Nanobody design against a condensation domain-containing protein

The target is a condensation domain-containing protein from Actinomycetes, or possibly one domain of it. The site combines a strand at its N-terminus with a helical surface near its C-terminus.

Target sequence: MTVQVRAGLGEGRLVTAVESVLCRHPELRGDAARCFHRVEVGDPVAATPARLAEAGDRLESEEGLLQAVWLDAGPERSGRLLLVLHEQAGVSWQTLLPELVSGWTSSA

Starting nanobody (VHH): QVQLQESGGGLVQAGGSLRLSCTTSGFTDDDSLFSWFRQAPGEEREFVGAIFSGEIPIDYADSVKGRFTISRDNAKNTFYLQMNSLKTEDTAVYYCAAENRLSLGFREPESYKYWGQGTQVTVSS

The predicted pose of the binder on its target:
């Protein structure tokens, strides 16, 4: 799935919410260093197919069952967050997405 | 051609319940964001709550948490707001809004392309 990310949200908030979800859901079997990736891009839409494929490859070759890829279009433009969950994960987007969104959008 | 239409507004006593409906047409559920907003006289539109893909509640405004619930009947292309334990402060025109993608700006009216015309809810003491 893809999520539009407003300019200026910052990597720290994105990573912290992923870390929190991984802690709450040990069945995802990962850590943020392997699950979260930042990619600087000129065009997040154009970059999406290739970066989704890379995230899918990591799910197949690594232990973690969650991938989060931030397509960073710079501080002045909206980016895109790619979220990929392994089909055999014991938890669904109905559980994970509200927790992630709460972490990403809480007041600083 | 996407159209949204609210219904179910009316007059209700404080402590009562009311269910609003938003009928959607020309719009698909996949990767869709649906929200309720409200506007009291002299105020800006206020976020009430959002649901993603017809199934995943994303957030509710603190003022309505535990009292309001968003749901969807996919068979009827209808989006609901169940309002319980109503207060006089809940008096407003309620609007449904939709967008064909999830955005982290979902609390902002500017994130939504499609809007209904509004339905009045009046809570008397």
């Amino acid at each position: 799935m893809t999520v539009q990310v407003r300019a200026g949200l910052g990597e720290g908030r994105l990573v912290t919410a992923v870390e929190s979800v991984l802690c709450r859901h040990p069945e995802l079997r990962g850590d943020a260093a392997r699950c979260f990736h930042r990619v600087e891009v000129g065009d997040p839409v154009a970059a999406t197919p290739a970066r989704l494929a890379e995230a899918g490859d990591r799910l197949e070759s690594e232990e973690g069952l969650l991938q989060a890829v931030w397509l960073d279009a710079g501080p002045e433009r909206s980016g895109r967050l790619l979220l990929v969950l392994h089909e055999q994960a014991g938890v669904s987007w109905q559980t994970l997405l509200p927790e992630l969104v709460s972490g990403w959008t809480s007041s600083a | 051609q996407v159209q949204l239409q609210e219904s179910g507004g009316g007059l209700v006593q404080a402590g009562g319940s009311l269910r609003l409906s938003c009928t959607t047409s020309g719009f698909t559920d996949d990767d869709s964001l649906f929200s309720w907003f409200r506007q009291a006289p002299g105020e800006e539109r206020e976020f009430v709550g959002a649901i993603f893909s017809g199934e995943i509640p994303i957030d509710y405004a603190d003022s309505v948490k535990g009292r309001f619930t968003i749901s969807r009947d996919n068979a009827k292309n209808t989006f609901y707001l169940q309002m319980n334990s109503l207060k006089t402060e809940d008096t407003a025109v309620y609007y449904c809004a939709a967008e064909n993608r999830l955005s982290l700006g979902f609390r902002e009216p500017e994130s939504y392309k499609y809007w209904g015309q509004g339905t009045q809810v009046t809570v008397s003491s």

All structures and binding outcomes here are computed predictions, not laboratory measurements. Numbering is sequential along each chain rather than by an antibody scheme. Every edit is made to the binder, starting from the baseline, the best design so far.

Problem: Phe52 in CDR2 lies against target Met1 and Leu97, while Arg107 in CDR3 hydrogen-bonds to target Thr105. What does Phe52→Glu/Arg107→Ser do?

Solution: The pair is predicted to be deleterious, and no reliable pose emerges. A charge beside two hydrophobic side chains is a plausible cause.

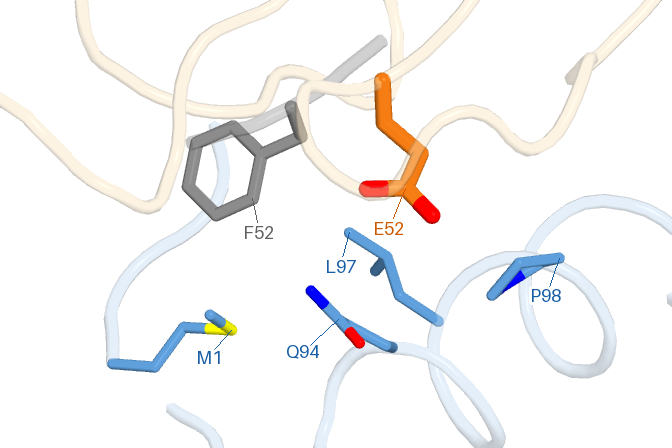
Phe52→Glu near target Met1 and Leu97, with the old side chain gray, the new one orange and target residues blue. Only one of the repeated predictions is pictured each time, with dashes for its possible hydrogen bonds; a bond that most other predictions lack is treated as absent in the text.

Problem: Ile56 in CDR2 touches target Trp93, Gln94, Leu97 and Pro98. How does Ile56→His/Arg107→Asn fare?

Solution: This design is a poorer predicted binder, with uncertain placement. Histidine may be too polar or wrongly shaped for that largely nonpolar helical patch.

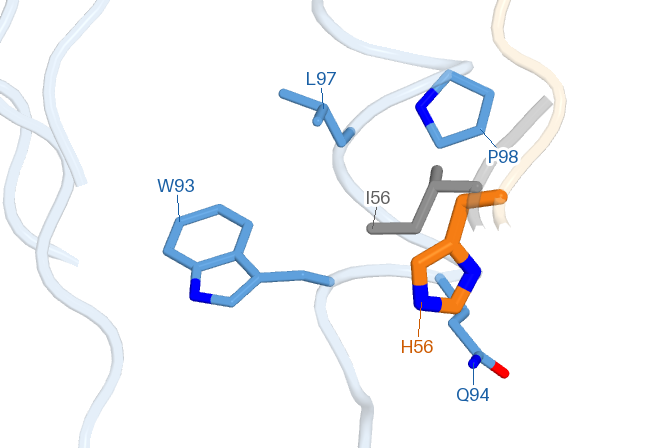
Ile56→His, overlaid on the earlier pose, beside target Trp93, Gln94, Leu97 and Pro98.

Problem: Arg101 in CDR3 hydrogen-bonds to target Gln4, as Arg107 does to target Thr105. What follows from Arg101→Ser/Arg107→Ser?

Solution: The change is predicted to be neutral, so the baseline stays. Ser101 only grazes target Gln4, and Ser107 makes no lasting contact. Neither arginine seems essential, which points to the CDR2 edits in the earlier losses.

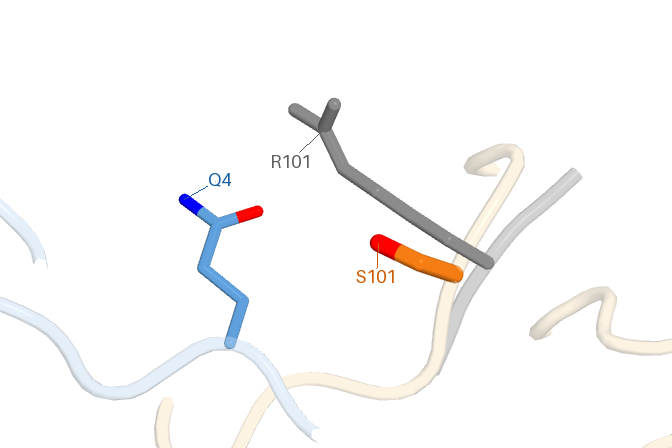
Arg101→Ser beside target Gln4.

Problem: Ile56→Leu/Arg107→Lys keeps a hydrophobe by target Trp93 and a positive charge by target Thr105. Does it matter?

Solution: It is expected to hurt, and the pose is unresolved. Since Arg107 appears dispensable, isoleucine's particular branching may be what fits the helix.

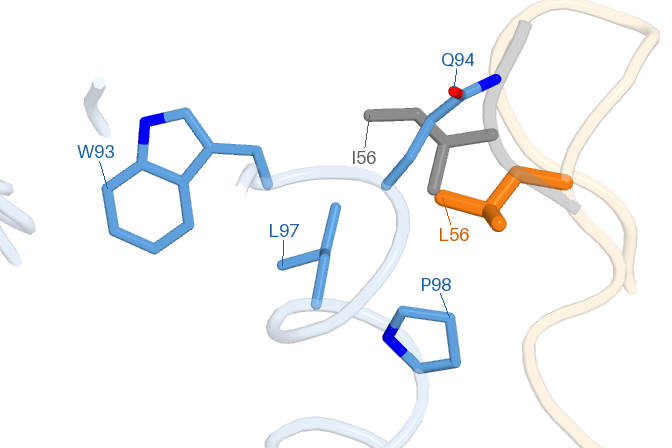
Ile56→Leu among target Trp93, Gln94, Leu97 and Pro98.

Problem: In CDR3, Ser103 brushes target Gln4. Leu104 bonds to that residue backbone to backbone and touches target Val3, Val5, Trp104 and Thr105. What about Ser103→Arg/Leu104→Thr/Arg107→Tyr?

Solution: Predicted binding is poorer, with no dependable pose. Smaller, more polar threonine could give up leucine's hydrophobic packing, though the three edits cannot be separated.

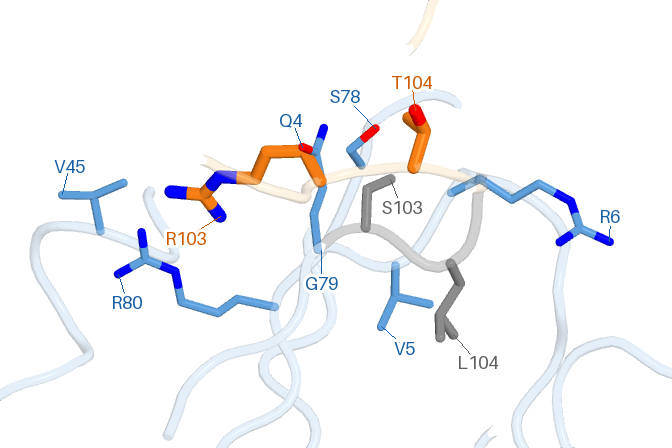
Ser103→Arg/Leu104→Thr, overlaid on the earlier pose, near target Gln4, Val5 and Arg6.

Problem: Glu55 in CDR2 hydrogen-bonds to target Gln94. Leu102 in CDR3 touches target Val3 and Leu97 and pairs with the backbone of target Gln4. What happens with Glu55→Asp/Leu102→Val?

Solution: The edits are predicted to be deleterious. Contacts cannot be trusted here, but both side chains are shorter, and either might fall short of its partners.

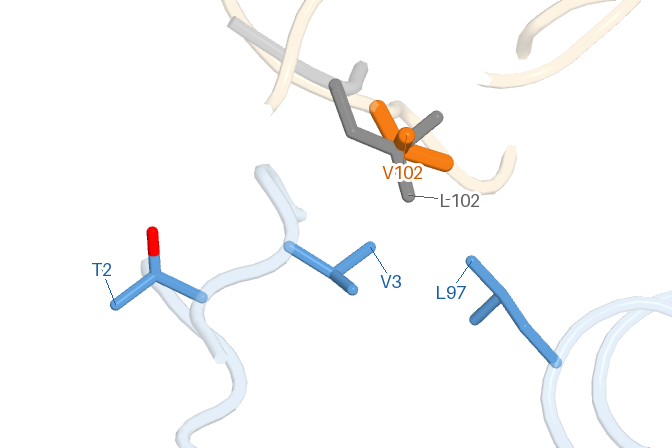
Leu102→Val near target Thr2, Val3 and Leu97.

Problem: Neither Phe34 in CDR1 nor Gly105 in CDR3 consistently touches the target. What is the effect of Phe34→Leu/Gly105→Asp?

Solution: The design is a better predicted binder and becomes the baseline. Asp105 forms a salt bridge with Arg6 in a target loop, while Leu34 stays out of contact. The charge pair is the likelier cause, though it is not tested alone. Meanwhile, Ile58 leaves target Val101, and Arg107 loses its bond to the backbone of target Thr105.

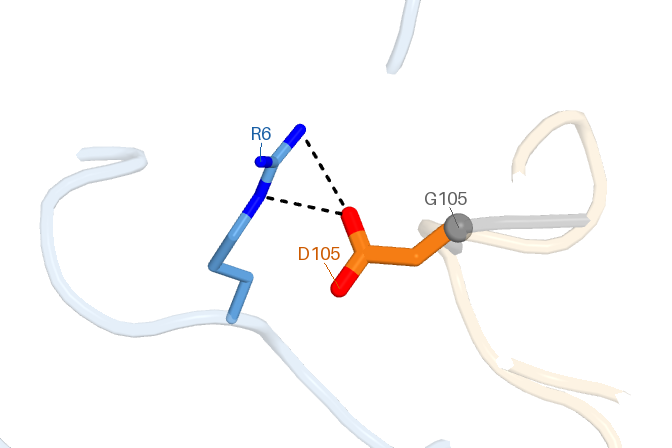
Gly105→Asp beside target Arg6.

Problem: Phe52 meets target Met1 and Leu97, Asp105 pairs with target Arg6, and Phe106 in CDR3 rests on target Val101 and Thr105. How does Phe52→Leu/Asp105→Gly/Phe106→Tyr compare?

Solution: The combination is expected to hurt and yields no clear pose. Glycine cannot make the salt bridge, and either aromatic replacement may also matter.

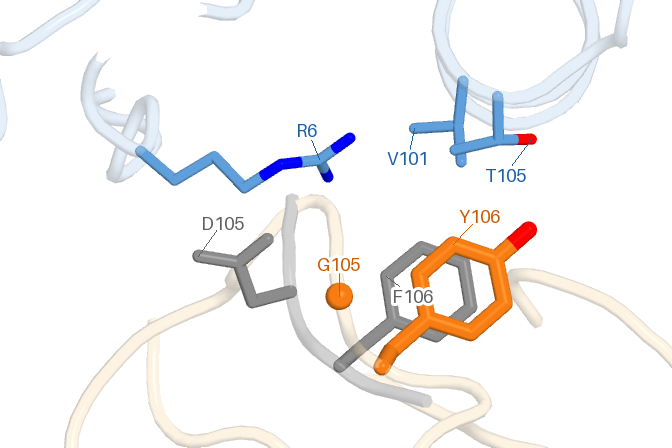
Asp105→Gly/Phe106→Tyr with target Arg6, Val101 and Thr105.

Problem: Ile58 in CDR2 now touches target Leu97, and Asp105 holds target Arg6. What comes of Ile58→Thr/Asp105→Gly?

Solution: This is a far poorer predicted binder that cannot be placed reliably. Removing the charge while putting a hydroxyl beside a hydrophobic residue probably weakens two parts of the interface.

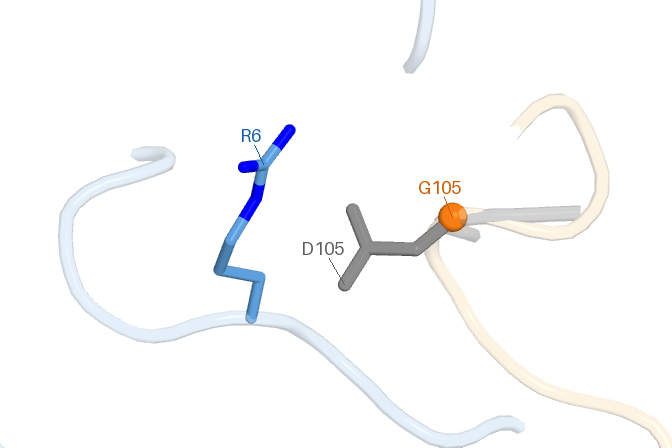
Asp105→Gly, overlaid on the earlier pose, beside target Arg6.

Problem: Leu102 sits against Val3 on the target's strand and Leu97 on its helix. What does Leu102→Trp do alone?

Solution: It is predicted to be strongly deleterious. No trustworthy pose shows why, but the large indole ring may lack room.

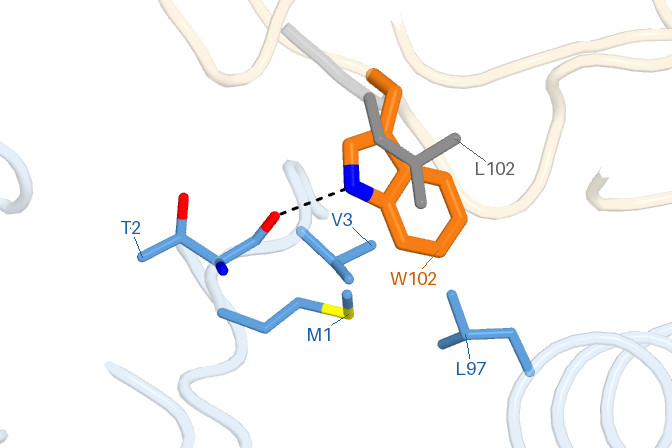
Leu102→Trp near target Met1, Thr2, Val3 and Leu97.

Problem: Leu102→Trp/Phe106→Leu also replaces the ring lying on target Val101 and Thr105. What is the result?

Solution: The pair is predicted to be neutral and is not kept. Trp102 retains leucine's contacts, reaches target Val101 and hydrogen-bonds to the backbone of target Thr2. Leu106 also touches target Val101, so shrinking position 106 probably makes room for tryptophan. Elsewhere, Asp31 gains a hydrogen bond to target Thr2, while Arg101 and Arg107 lose theirs to the target.

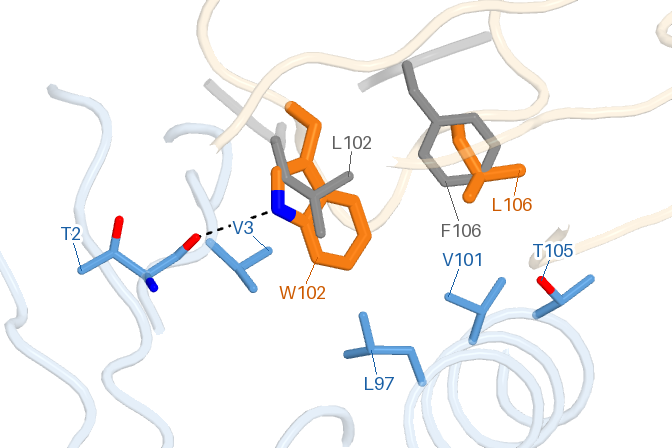
Leu102→Trp/Phe106→Leu with target Thr2, Val3, Leu97 and Val101.

Problem: In CDR2, Pro57 skims target Pro98, and Ile58 contacts target Leu97. How does Pro57→Val/Ile58→Leu fare?

Solution: These edits are expected to help, and both join the baseline. Val57 remains marginal, whereas Leu58 spans target Leu97 and Val101. Broader hydrophobic packing may explain the gain, although removing proline could also relax the loop.

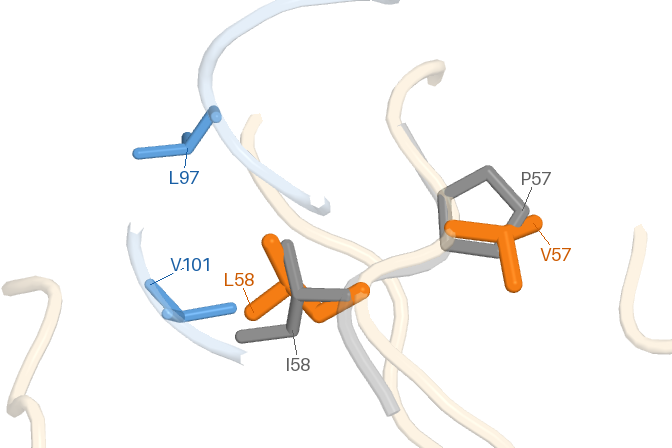
Pro57→Val/Ile58→Leu near target Leu97 and Val101.

Problem: Leu58 covers target Leu97 and Val101, while Ser103 lightly touches target Val3 and Gln4. What about Leu58→Met/Ser103→Leu?

Solution: Predicted binding is much poorer, and the pose is uncertain. Flexible methionine may fit the helix less well, or leucine may crowd the strand.

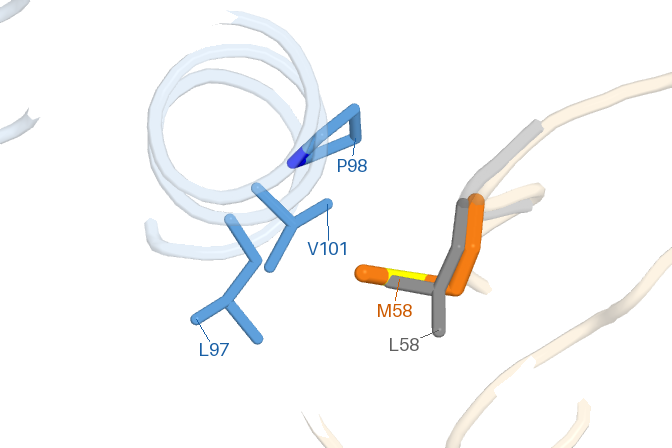
Leu58→Met beside target Leu97, Pro98 and Val101.

Problem: With CDR2 revised, Leu102 still contacts target Val3, Gln4 and Leu97. What does Leu102→Trp do on this baseline?

Solution: Once more it is expected to hurt badly, leaving no credible pose. Phe106 is still present in the binder, consistent with two large rings competing for space.

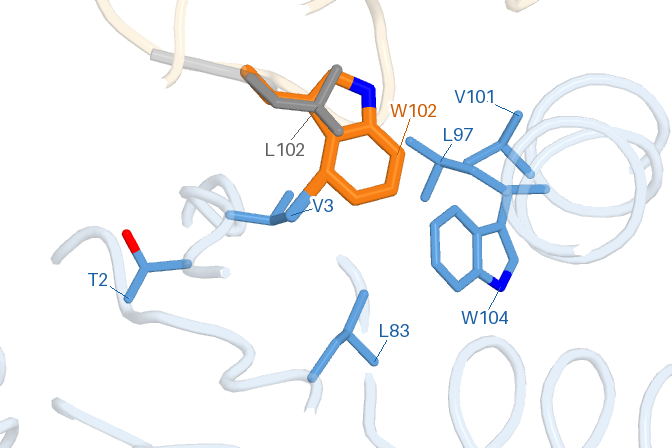
Leu102→Trp among target Val3, Leu97, Val101 and Trp104.

Problem: Phe106 leans on target Val101. What is the effect of Phe106→Leu by itself?

Solution: It is predicted to be beneficial and is carried forward. Leu106 keeps that contact, while Leu58, Leu104 and Asp105 gain packing against target Pro98, Leu100 and Trp104, respectively. Ile56 loses target Trp93 and Leu97. The smaller side chain seems to let the binder settle differently along the helix.

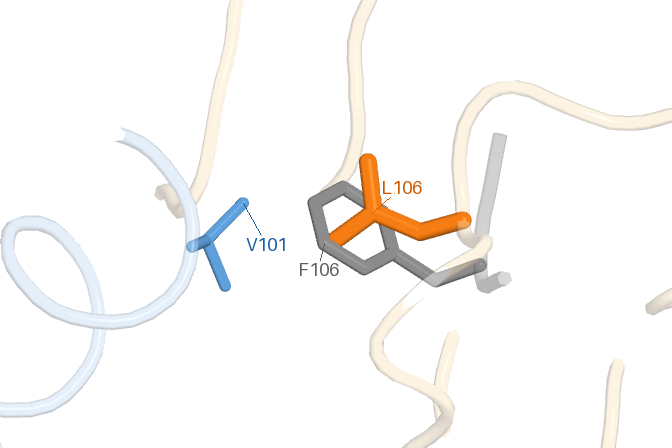
Phe106→Leu beside target Val101.

Problem: Arg101 now rests against target Gln4, Leu102 bridges target Val3 and Leu97, and Ser103 grazes the strand. What follows from Arg101→Asp/Leu102→Trp/Ser103→Thr?

Solution: The result is a better predicted binder and the new baseline. Asp101 still touches target Gln4. Trp102 keeps leucine's contacts and hydrogen-bonds to the backbone of target Thr2, while Thr103 bonds to that of target Gln4. Ile56 regains target Trp93, but Glu55 and Leu104 lose hydrogen bonds to the target. The new strand bonds may outweigh those losses, with Leu106 accommodating tryptophan, though no single edit can take the credit.

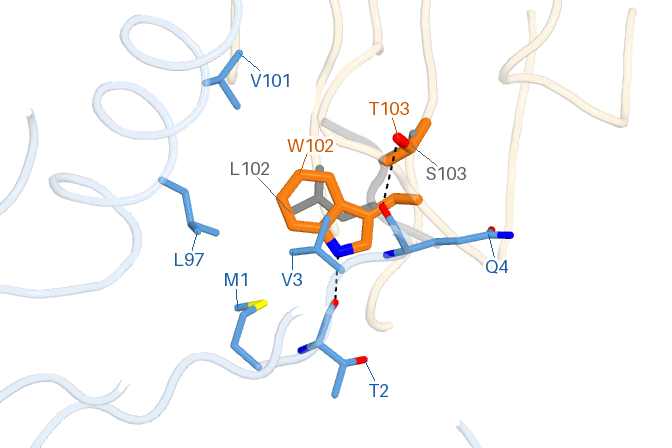
Leu102→Trp/Ser103→Thr with target Thr2, Val3, Gln4 and Leu97.

That design is the best overall and a far better predicted binder than the start. It carries Phe34→Leu/Pro57→Val/Ile58→Leu/Arg101→Asp/Leu102→Trp/Ser103→Thr/Gly105→Asp/Phe106→Leu.

Final sequence: QVQLQESGGGLVQAGGSLRLSCTTSGFTDDDSLLSWFRQAPGEEREFVGAIFSGEIVLDYADSVKGRFTISRDNAKNTFYLQMNSLKTEDTAVYYCAAENDWTLDLREPESYKYWGQGTQVTVSS

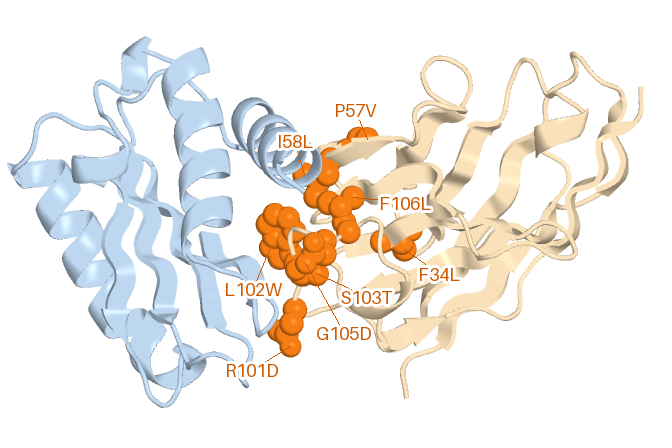
The final complex, with the target pale blue, the binder pale orange and side chains that differ from the start as orange spheres.

The predictions favor a binder that covers the target's helix with hydrophobic side chains and hydrogen-bonds along its strand. In CDR2, that means Phe52 against target Met1 and Leu97, branched Ile56 by target Trp93 and Pro98, and Leu58 across target Leu97 and Val101.

In CDR3, they favor hydrophobic residues at 102 and 104 against target Val3, a small hydroxyl-bearing residue at 103 beside target Gln4, aspartate at 105 facing target Arg6, and leucine at 106. The binder's arginines at 101 and 107 appear replaceable.

The clearest thing to avoid is tryptophan at 102 while 106 remains phenylalanine. Designs with polar residues at binder positions 52, 56, 58 or 104, leucine at 56, a bulky residue at 103 or glycine at 105 are also poorer predicted binders, although that evidence comes from combined edits.